Interviewer: A loop glutamate, met by two positive antibody side chains, stands out on this target, a bacterial late competence development ComFB family protein.

The target sequence is MLIKNCMEDLVFNCIVDVLSKYPEFCSCDKCRADVAALALNNLPPKYIATYEGEVYAKIPTLQQQFGTDILCAVVKAMEIVQKSPRHN

The starting antibody Fv is VH: EVKLVESGPELKKPGETVKISCKASGFTSTYARMNWVKQAPGKGLKWMGWIKTDTGKPTYADDFKGRFAFSLETSASTAYLQINNLKNEDTATYFCARLEVRKGYKMYWGQGTTLTVSS VL: DIVMTQAPATLSVTPGDRVSLSCRASQSISAYLYWYQQKSHESPRLLLKYAALPASGIPSRFSGSGSGSDFTLTINSVEPEDVGMYYCQNTNSPPYTFGGGTKLEIK

Folding the sequences together gives this model.
């Protein structure tokens, strides 16, 4: 049995989605990691105890409840990272 | 300071051609989407499409495929909207709107160009 | 094309009132929705990005909510300078259609 924060997958999927719409934004590994960390730190964690397959059953419900909060947290994080990137 | 300055008012007759300019100044990024938006008198906003400032590749809304052409002059930081074979229903204010995706996804608007098409 | 429907068409209010403006998309657009204010004879001004994220310099009385297909712009305490038209715009996928607008008037 594992404990997983379901928000991690939701934030990662959101970052991919935003980058598909805005490919002009920096998509390097450092920027994406910084965005994910900032976004997750500004969202409530949603931990579940997992058995194989159970995490996927929760993701649609969490997306329905928190989708706008997740998108806003991700785009705010992108704005911050874009101003002060940790790469040349 | 950043700004978009559009060309002045146009008075045209049906069948003529008009070319509206939108000069960008003060922007630090070459990566933007220059949108064009139509607003007929007393009406709402209608998205016409965009041109990507880095590639010059236009995308048009369906109602604006044909007589409408977007272009760029990168050396002058200027986007153009050309309307061929003008019709009375082309009477409107035309806005350029720059989406600055690398600077917090801000949208900057020009002041609008009023076009009047009448016989 | 995604049709954006705004209601009411006109809203007459007293300064200090809390008001809500509705925007509905004909299909889900997640939270990819921008809100604009347009005062008479001016260019549109971006108020909110992504349904709820204030643009730079926007007063805190403006807030947004909603996801999927139903969205709300709320002005917590209307000021006289808020008179104008309010538009929502789909930013999920082209065409980036606008709603028909809501006119806000002060009595």
């Amino acid at each position: 049995m594992l404990i997983k924060n379901c928000m991690e997958d939701l934030v990662f999927n959101c970052i991919v989605d935003v980058l598909s719409k805005y490919p002009e934004f920096c998509s390097c590994d450092k920027c994406r990691a910084d965005v994910a960390a900032l976004a997750l730190n500004n969202l409530p964690p949603k931990y579940i105890a997992t058995y194989e397959g159970e995490v996927y059953a929760k993701i649609p419900t969490l997306q329905q409840q928190f989708g706008t909060d997740i998108l806003c947290a991700v785009v705010k994080a992108m704005e911050i990272v874009q101003k002060s990137p940790r790469h040349n | 300071e950043v700004k978009l300055v559009e060309s002045g008012p146009e008075l045209k007759k049906p069948g003529e051609t008009v070319k509206i300019s939108c000069k960008a100044s003060g922007f630090t990024s070459t990566y933007a989407r220059m949108n064009w938006v139509k607003q007929a008198p007393g009406k709402g906003l209608k998205w016409m499409g965009w041109i990507k400032t880095d590639t010059g590749k236009p995308t048009y809304a369906d109602d604006f495929k044909g007589r409408f052409a977007f272009s760029l002059e990168t050396s002058a930081s200027t986007a153009y909207l050309q309307i061929n074979n003008l019709k009375n229903e082309d009477t409107a204010t035309y806005f350029c709107a720059r989406l600055e995706v690398r600077k917090g996804y801000k949208m900057y608007w020009g002041q609008g160009t009023t076009l009047t098409v009448s016989s | 094309d995604i049709v954006m429907t705004q209601a009411p068409a006109t809203l007459s209010v007293t300064p200090g009132d809390r008001v809500s403006l509705s925007c509905r998309a004909s299909q889900s657009i997640s939270a990819y929705l921008y809100w604009y204010q347009q005062k008479s004879h001016e260019s549109p001004r971006l108020l909110l990005k992504y349904a709820a994220l204030p643009a730079s310099g926007i007063p805190s009385r403006f807030s947004g909510s909603g996801s999927g297909s139903d969205f709300t712009l709320t002005i917590n305490s209307v000021e006289p300078e808020d008179v104008g038209m309010y538009y929502c715009q789909n930013t999920n996928s082209p065409p980036y259609t606008f709603g028909g607008g809501t006119k806000l008037e002060i009595k």

How should we read the comparisons?

Designer: All structures and binding changes are computed, not measured. Numbering runs sequentially along each chain. Antibody residues are marked heavy or light; the rest, like that glutamate, Glu24, are the target's. Each candidate is compared with the template, the best design so far.

Interviewer: What does light Y32R do?

Designer: This CDR-L1 tyrosine hydrogen-bonds to Asp17 and lies against Lys21 and Leu71. Predicted affinity is far lower, with no reliable pose. Arginine probably fits the ring's space poorly and brings positive charge near Lys21.

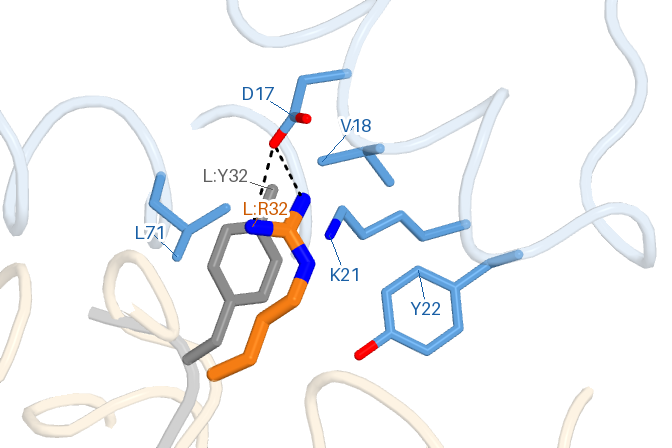
Light Y32R near Asp17, Lys21 and Leu71, with the old side chain gray, the new orange and target residues blue. Throughout, dashed lines are the polar contacts of just the one model drawn; the description keeps to bonds found in a majority of the models.

Interviewer: And light A52P with light N92F?

Designer: The CDR-L2 alanine grazes Thr68 and Cys72; the CDR-L3 asparagine rests on Lys21. The candidate ranks lower. Proline sits more snugly and phenylalanine adds a backbone hydrogen bond to Lys21, so the contacts don't explain the loss.

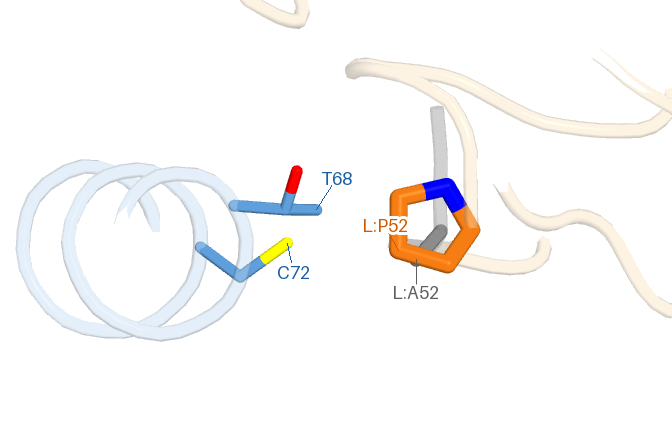
Light A52P beside Thr68 and Cys72.

Interviewer: What about light A31Y?

Designer: This CDR-L1 alanine sits against Thr68. The swap is predicted to be severely damaging, and the docking becomes uncertain. A ring may be too bulky beside that helix.

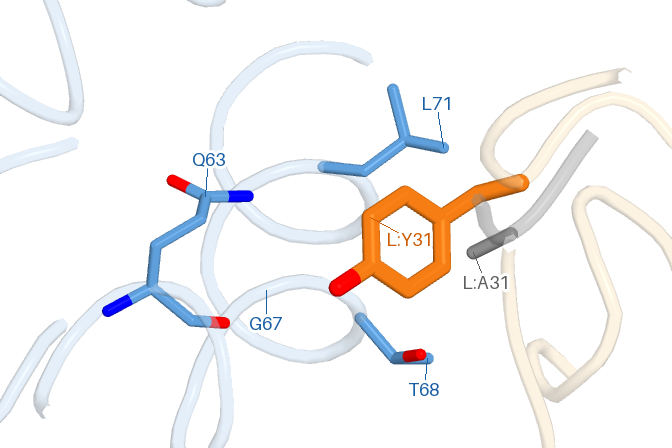
Light A31Y near Gly67, Thr68 and Leu71.

Interviewer: Suppose heavy G104H accompanies light Y32S?

Designer: The CDR-H3 glycine brushes Glu79, while the tyrosine spans Asp17, Lys21 and Leu71. The pair underperforms badly in silico, yielding no trustworthy complex. Losing the ring could be responsible, but so could crowding by histidine.

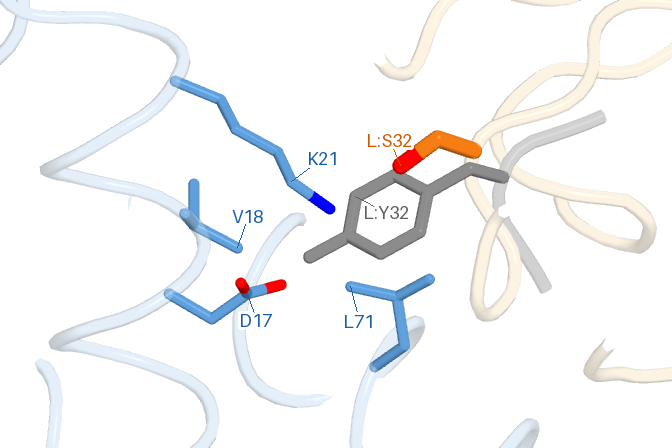
Light Y32S near Asp17, Lys21 and Leu71.

Interviewer: How do heavy Y105H and light A52G fare?

Designer: The CDR-H3 tyrosine leans on Tyr22 and Phe25; the alanine just reaches Thr68 and Cys72. Together they are predicted to be tolerated, ranking about level, so the template stays. Both replacements keep those contacts, suggesting a smaller ring can serve.

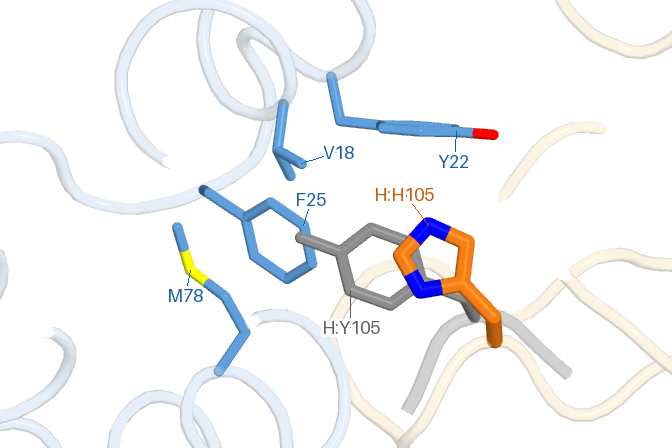
Heavy Y105H beside Tyr22 and Phe25.

Interviewer: And heavy K52R plus heavy V101I?

Designer: The CDR-H2 lysine forms a salt bridge with Glu24, which the CDR-H3 valine also touches. This candidate ranks higher and becomes the template. Arginine keeps the bridge and adds packing, while isoleucine also reaches Tyr22 and Phe25. Fuller coverage of the loop may outweigh heavy Asp54 now lying near the like-charged Glu24, though neither swap can be credited alone.

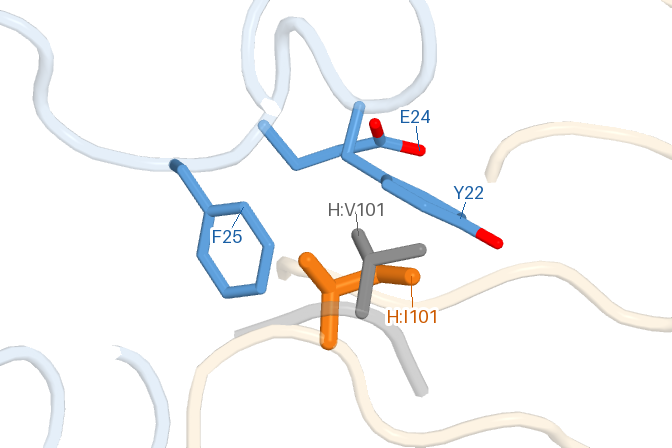
Heavy V101I against Tyr22, Glu24 and Phe25.

Interviewer: What happens with heavy R33L and heavy Y105N?

Designer: The CDR-H1 arginine pairs with Glu24, hydrogen-bonds to the Lys21 backbone and touches Tyr22. The tyrosine here contacts Tyr22 and Glu79. The swaps are expected to reduce affinity sharply, and no dependable pose emerges. Removing a salt bridge and a large packing surface together probably costs too much.

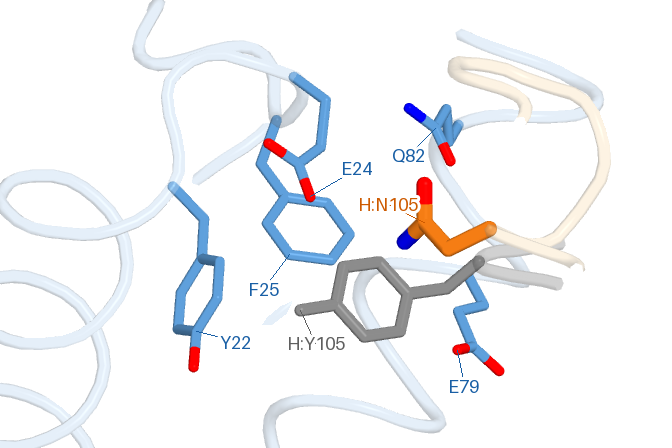
Heavy Y105N near Tyr22, Phe25 and Glu79.

Interviewer: Take heavy I101L with light A31S.

Designer: Isoleucine covers Tyr22, Glu24 and Phe25; alanine meets Thr68. Predicted affinity is higher, and both swaps carry forward. Leucine keeps the same partners, while serine adds a hydrogen bond to Thr68, plausibly because its hydroxyl needs little room. Heavy Gly104 also gains a backbone bond to Glu79, and heavy Tyr105 shifts from Tyr22 toward Val75, so the cause may be shared.

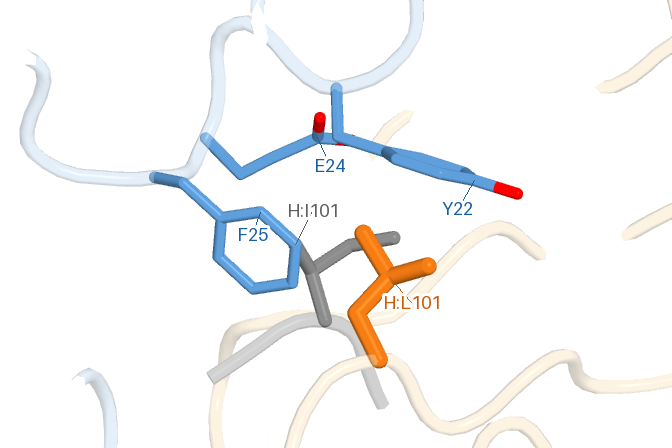
Heavy I101L against Tyr22, Glu24 and Phe25.

Interviewer: Then light S31L?

Designer: That serine touches and hydrogen-bonds to Thr68. The candidate ranks far lower, without a convincing pose. Alanine lacks the hydroxyl too and is accommodated, so bulk is the likelier problem, as with tyrosine.

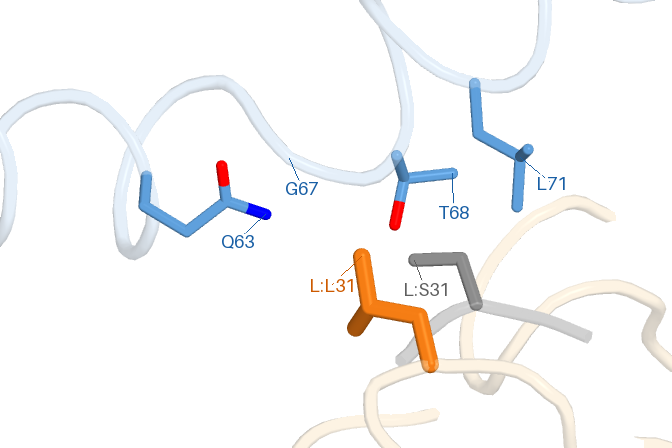
Light S31L near Gly67, Thr68 and Leu71.

Interviewer: What about heavy Y105M alone?

Designer: The tyrosine now contacts Phe25 and Val75, bonding to the latter's backbone. The swap is predicted to be advantageous and joins the template. Methionine nestles against Tyr22, Phe25 and Glu79. Heavy Gly104 loses its Glu79 bond, but framework light Lys49 gains a salt bridge there, and light Leu53 reaches Cys72. A flexible, nonpolar chain may let both antibody chains settle better.

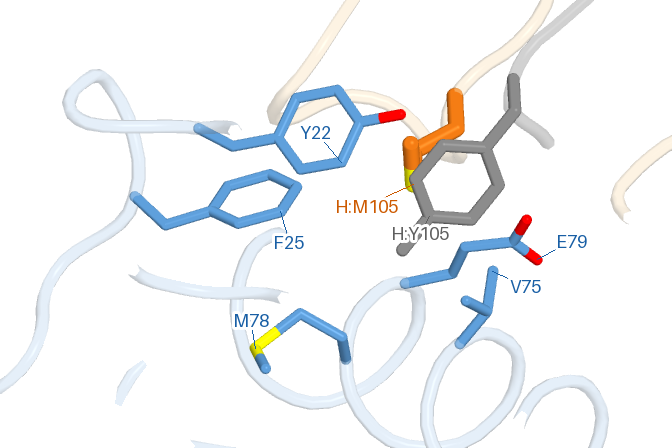
Heavy Y105M among Tyr22, Phe25, Val75 and Glu79.

Interviewer: And light N92T?

Designer: Asparagine here hydrogen-bonds to Lys21 through both backbone and side chain. Predicted affinity is essentially unchanged, and the template stands. Threonine keeps only the backbone bond, suggesting the other contributes little.

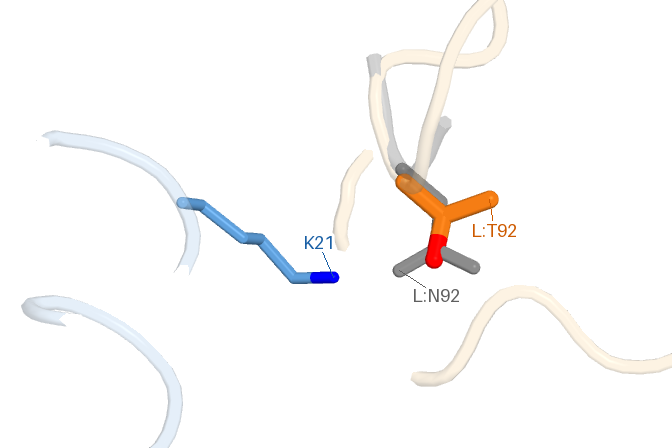
Light N92T beside Lys21.

Interviewer: How does light Y32W compare?

Designer: Tyrosine still bonds to Asp17 and rests on Lys21 and Leu71. Tryptophan underperforms in silico. It keeps those contacts and adds Val18 and Tyr22, but light Tyr50 loses its hydrogen bond to Tyr22, and light Leu53 leaves Cys72. The larger ring seems to displace its neighbours.

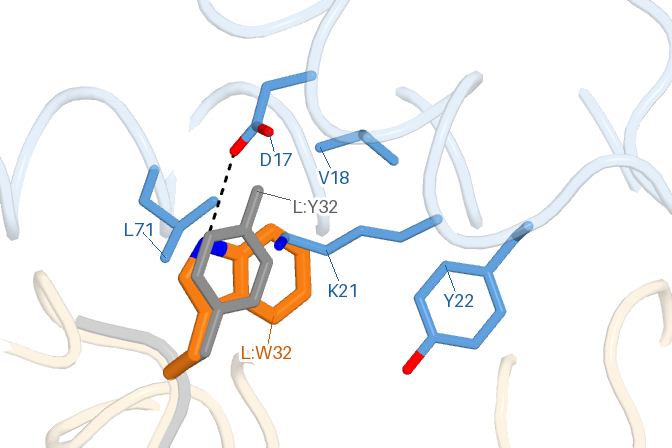
Light Y32W among Asp17, Val18, Lys21, Tyr22 and Leu71.

Interviewer: Consider heavy Y31H with light K49Y.

Designer: The CDR-H1 tyrosine lies on Glu24, and the lysine pairs with Glu79. The combination is expected to reduce affinity greatly. Histidine only skims Pro23 and Glu24, while the new tyrosine touches Val75 and hydrogen-bonds to Glu79. Heavy Arg52 also loses Glu24. With two salt bridges gone, weaker charge pairing is a likely cause.

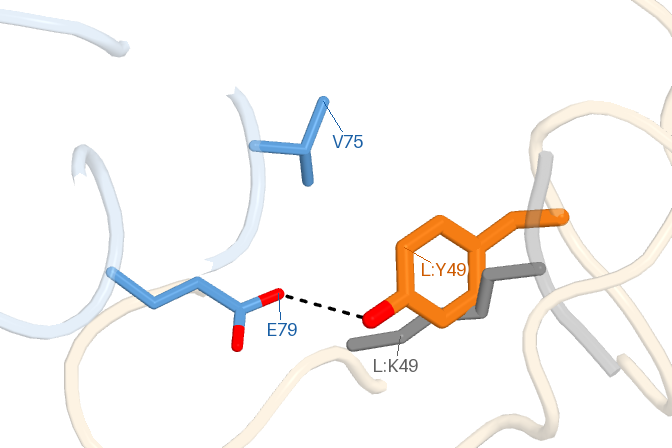
Light K49Y beside Val75 and Glu79.

Interviewer: What if heavy L101V and heavy M105Y restore the original residues?

Designer: Both current residues touch Tyr22 and Phe25, with leucine also on Glu24 and methionine on Glu79. The candidate ranks lower. Valine keeps leucine's partners, but tyrosine trades Glu79 for Val75. The light Lys49 bridge and light Leu53 contact with Cys72 vanish, consistent with methionine supporting them.

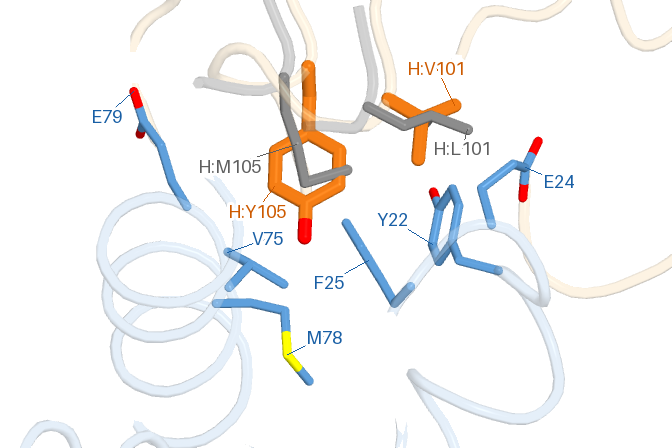
Heavy M105Y and L101V near Tyr22, Glu24, Phe25, Val75 and Glu79.

Interviewer: And heavy L101I with light A51V?

Designer: Leucine covers Tyr22, Glu24 and Phe25; the CDR-L2 alanine hardly reaches Thr68. The pair is predicted to be neutral, leaving the template unchanged. Isoleucine keeps those partners and valine presses on Thr68, while light Leu53 loses Cys72. Leucine and isoleucine may be roughly interchangeable here.

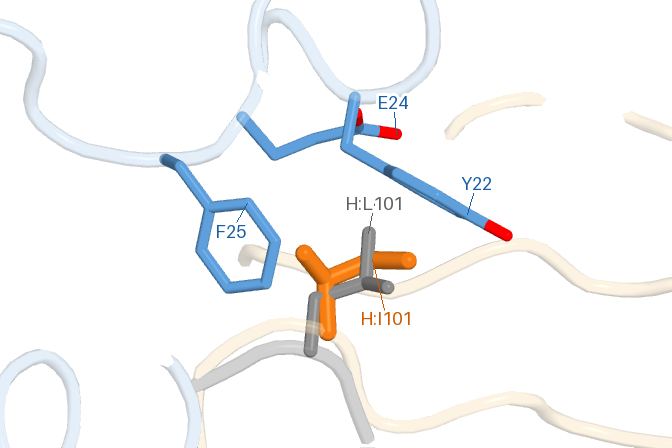
Heavy L101I against Tyr22, Glu24 and Phe25.

Interviewer: Which design comes out best?

Designer: The one carrying heavy K52R, V101L and Y105M with light A31S. It ranks far higher than the start, with a confidently modelled interface.

Its sequence is VH: EVKLVESGPELKKPGETVKISCKASGFTSTYARMNWVKQAPGKGLKWMGWIRTDTGKPTYADDFKGRFAFSLETSASTAYLQINNLKNEDTATYFCARLELRKGMKMYWGQGTTLTVSS VL: DIVMTQAPATLSVTPGDRVSLSCRASQSISSYLYWYQQKSHESPRLLLKYAALPASGIPSRFSGSGSGSDFTLTINSVEPEDVGMYYCQNTNSPPYTFGGGTKLEIK

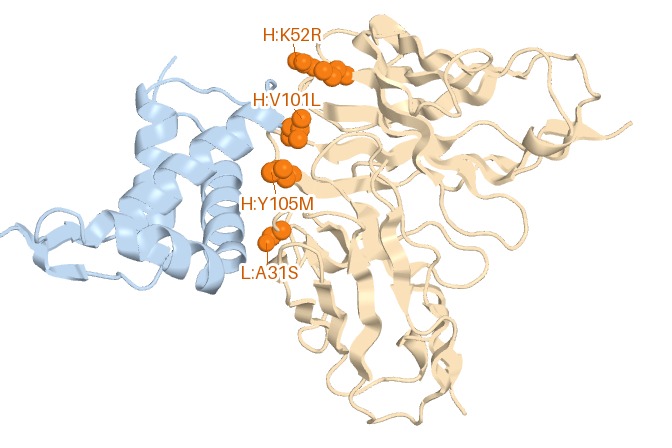
The final complex, target pale blue and antibody pale orange, with changed side chains as orange spheres.

Interviewer: So what does this target want?

Designer: The predictions favor positive charge facing its glutamates: heavy Arg33 and Arg52 at Glu24, light Lys49 at Glu79. Tyr22 and Phe25 suit nonpolar cover, from leucine or isoleucine at heavy 101 and methionine at heavy 105. Along the helices, they favor tyrosine at light 32, bridging Asp17, Lys21 and Leu71, and a small residue such as serine at light 31, facing Thr68. Avoid bulk at light 31, replacing light Tyr32, and combinations that dismantle the salt bridges.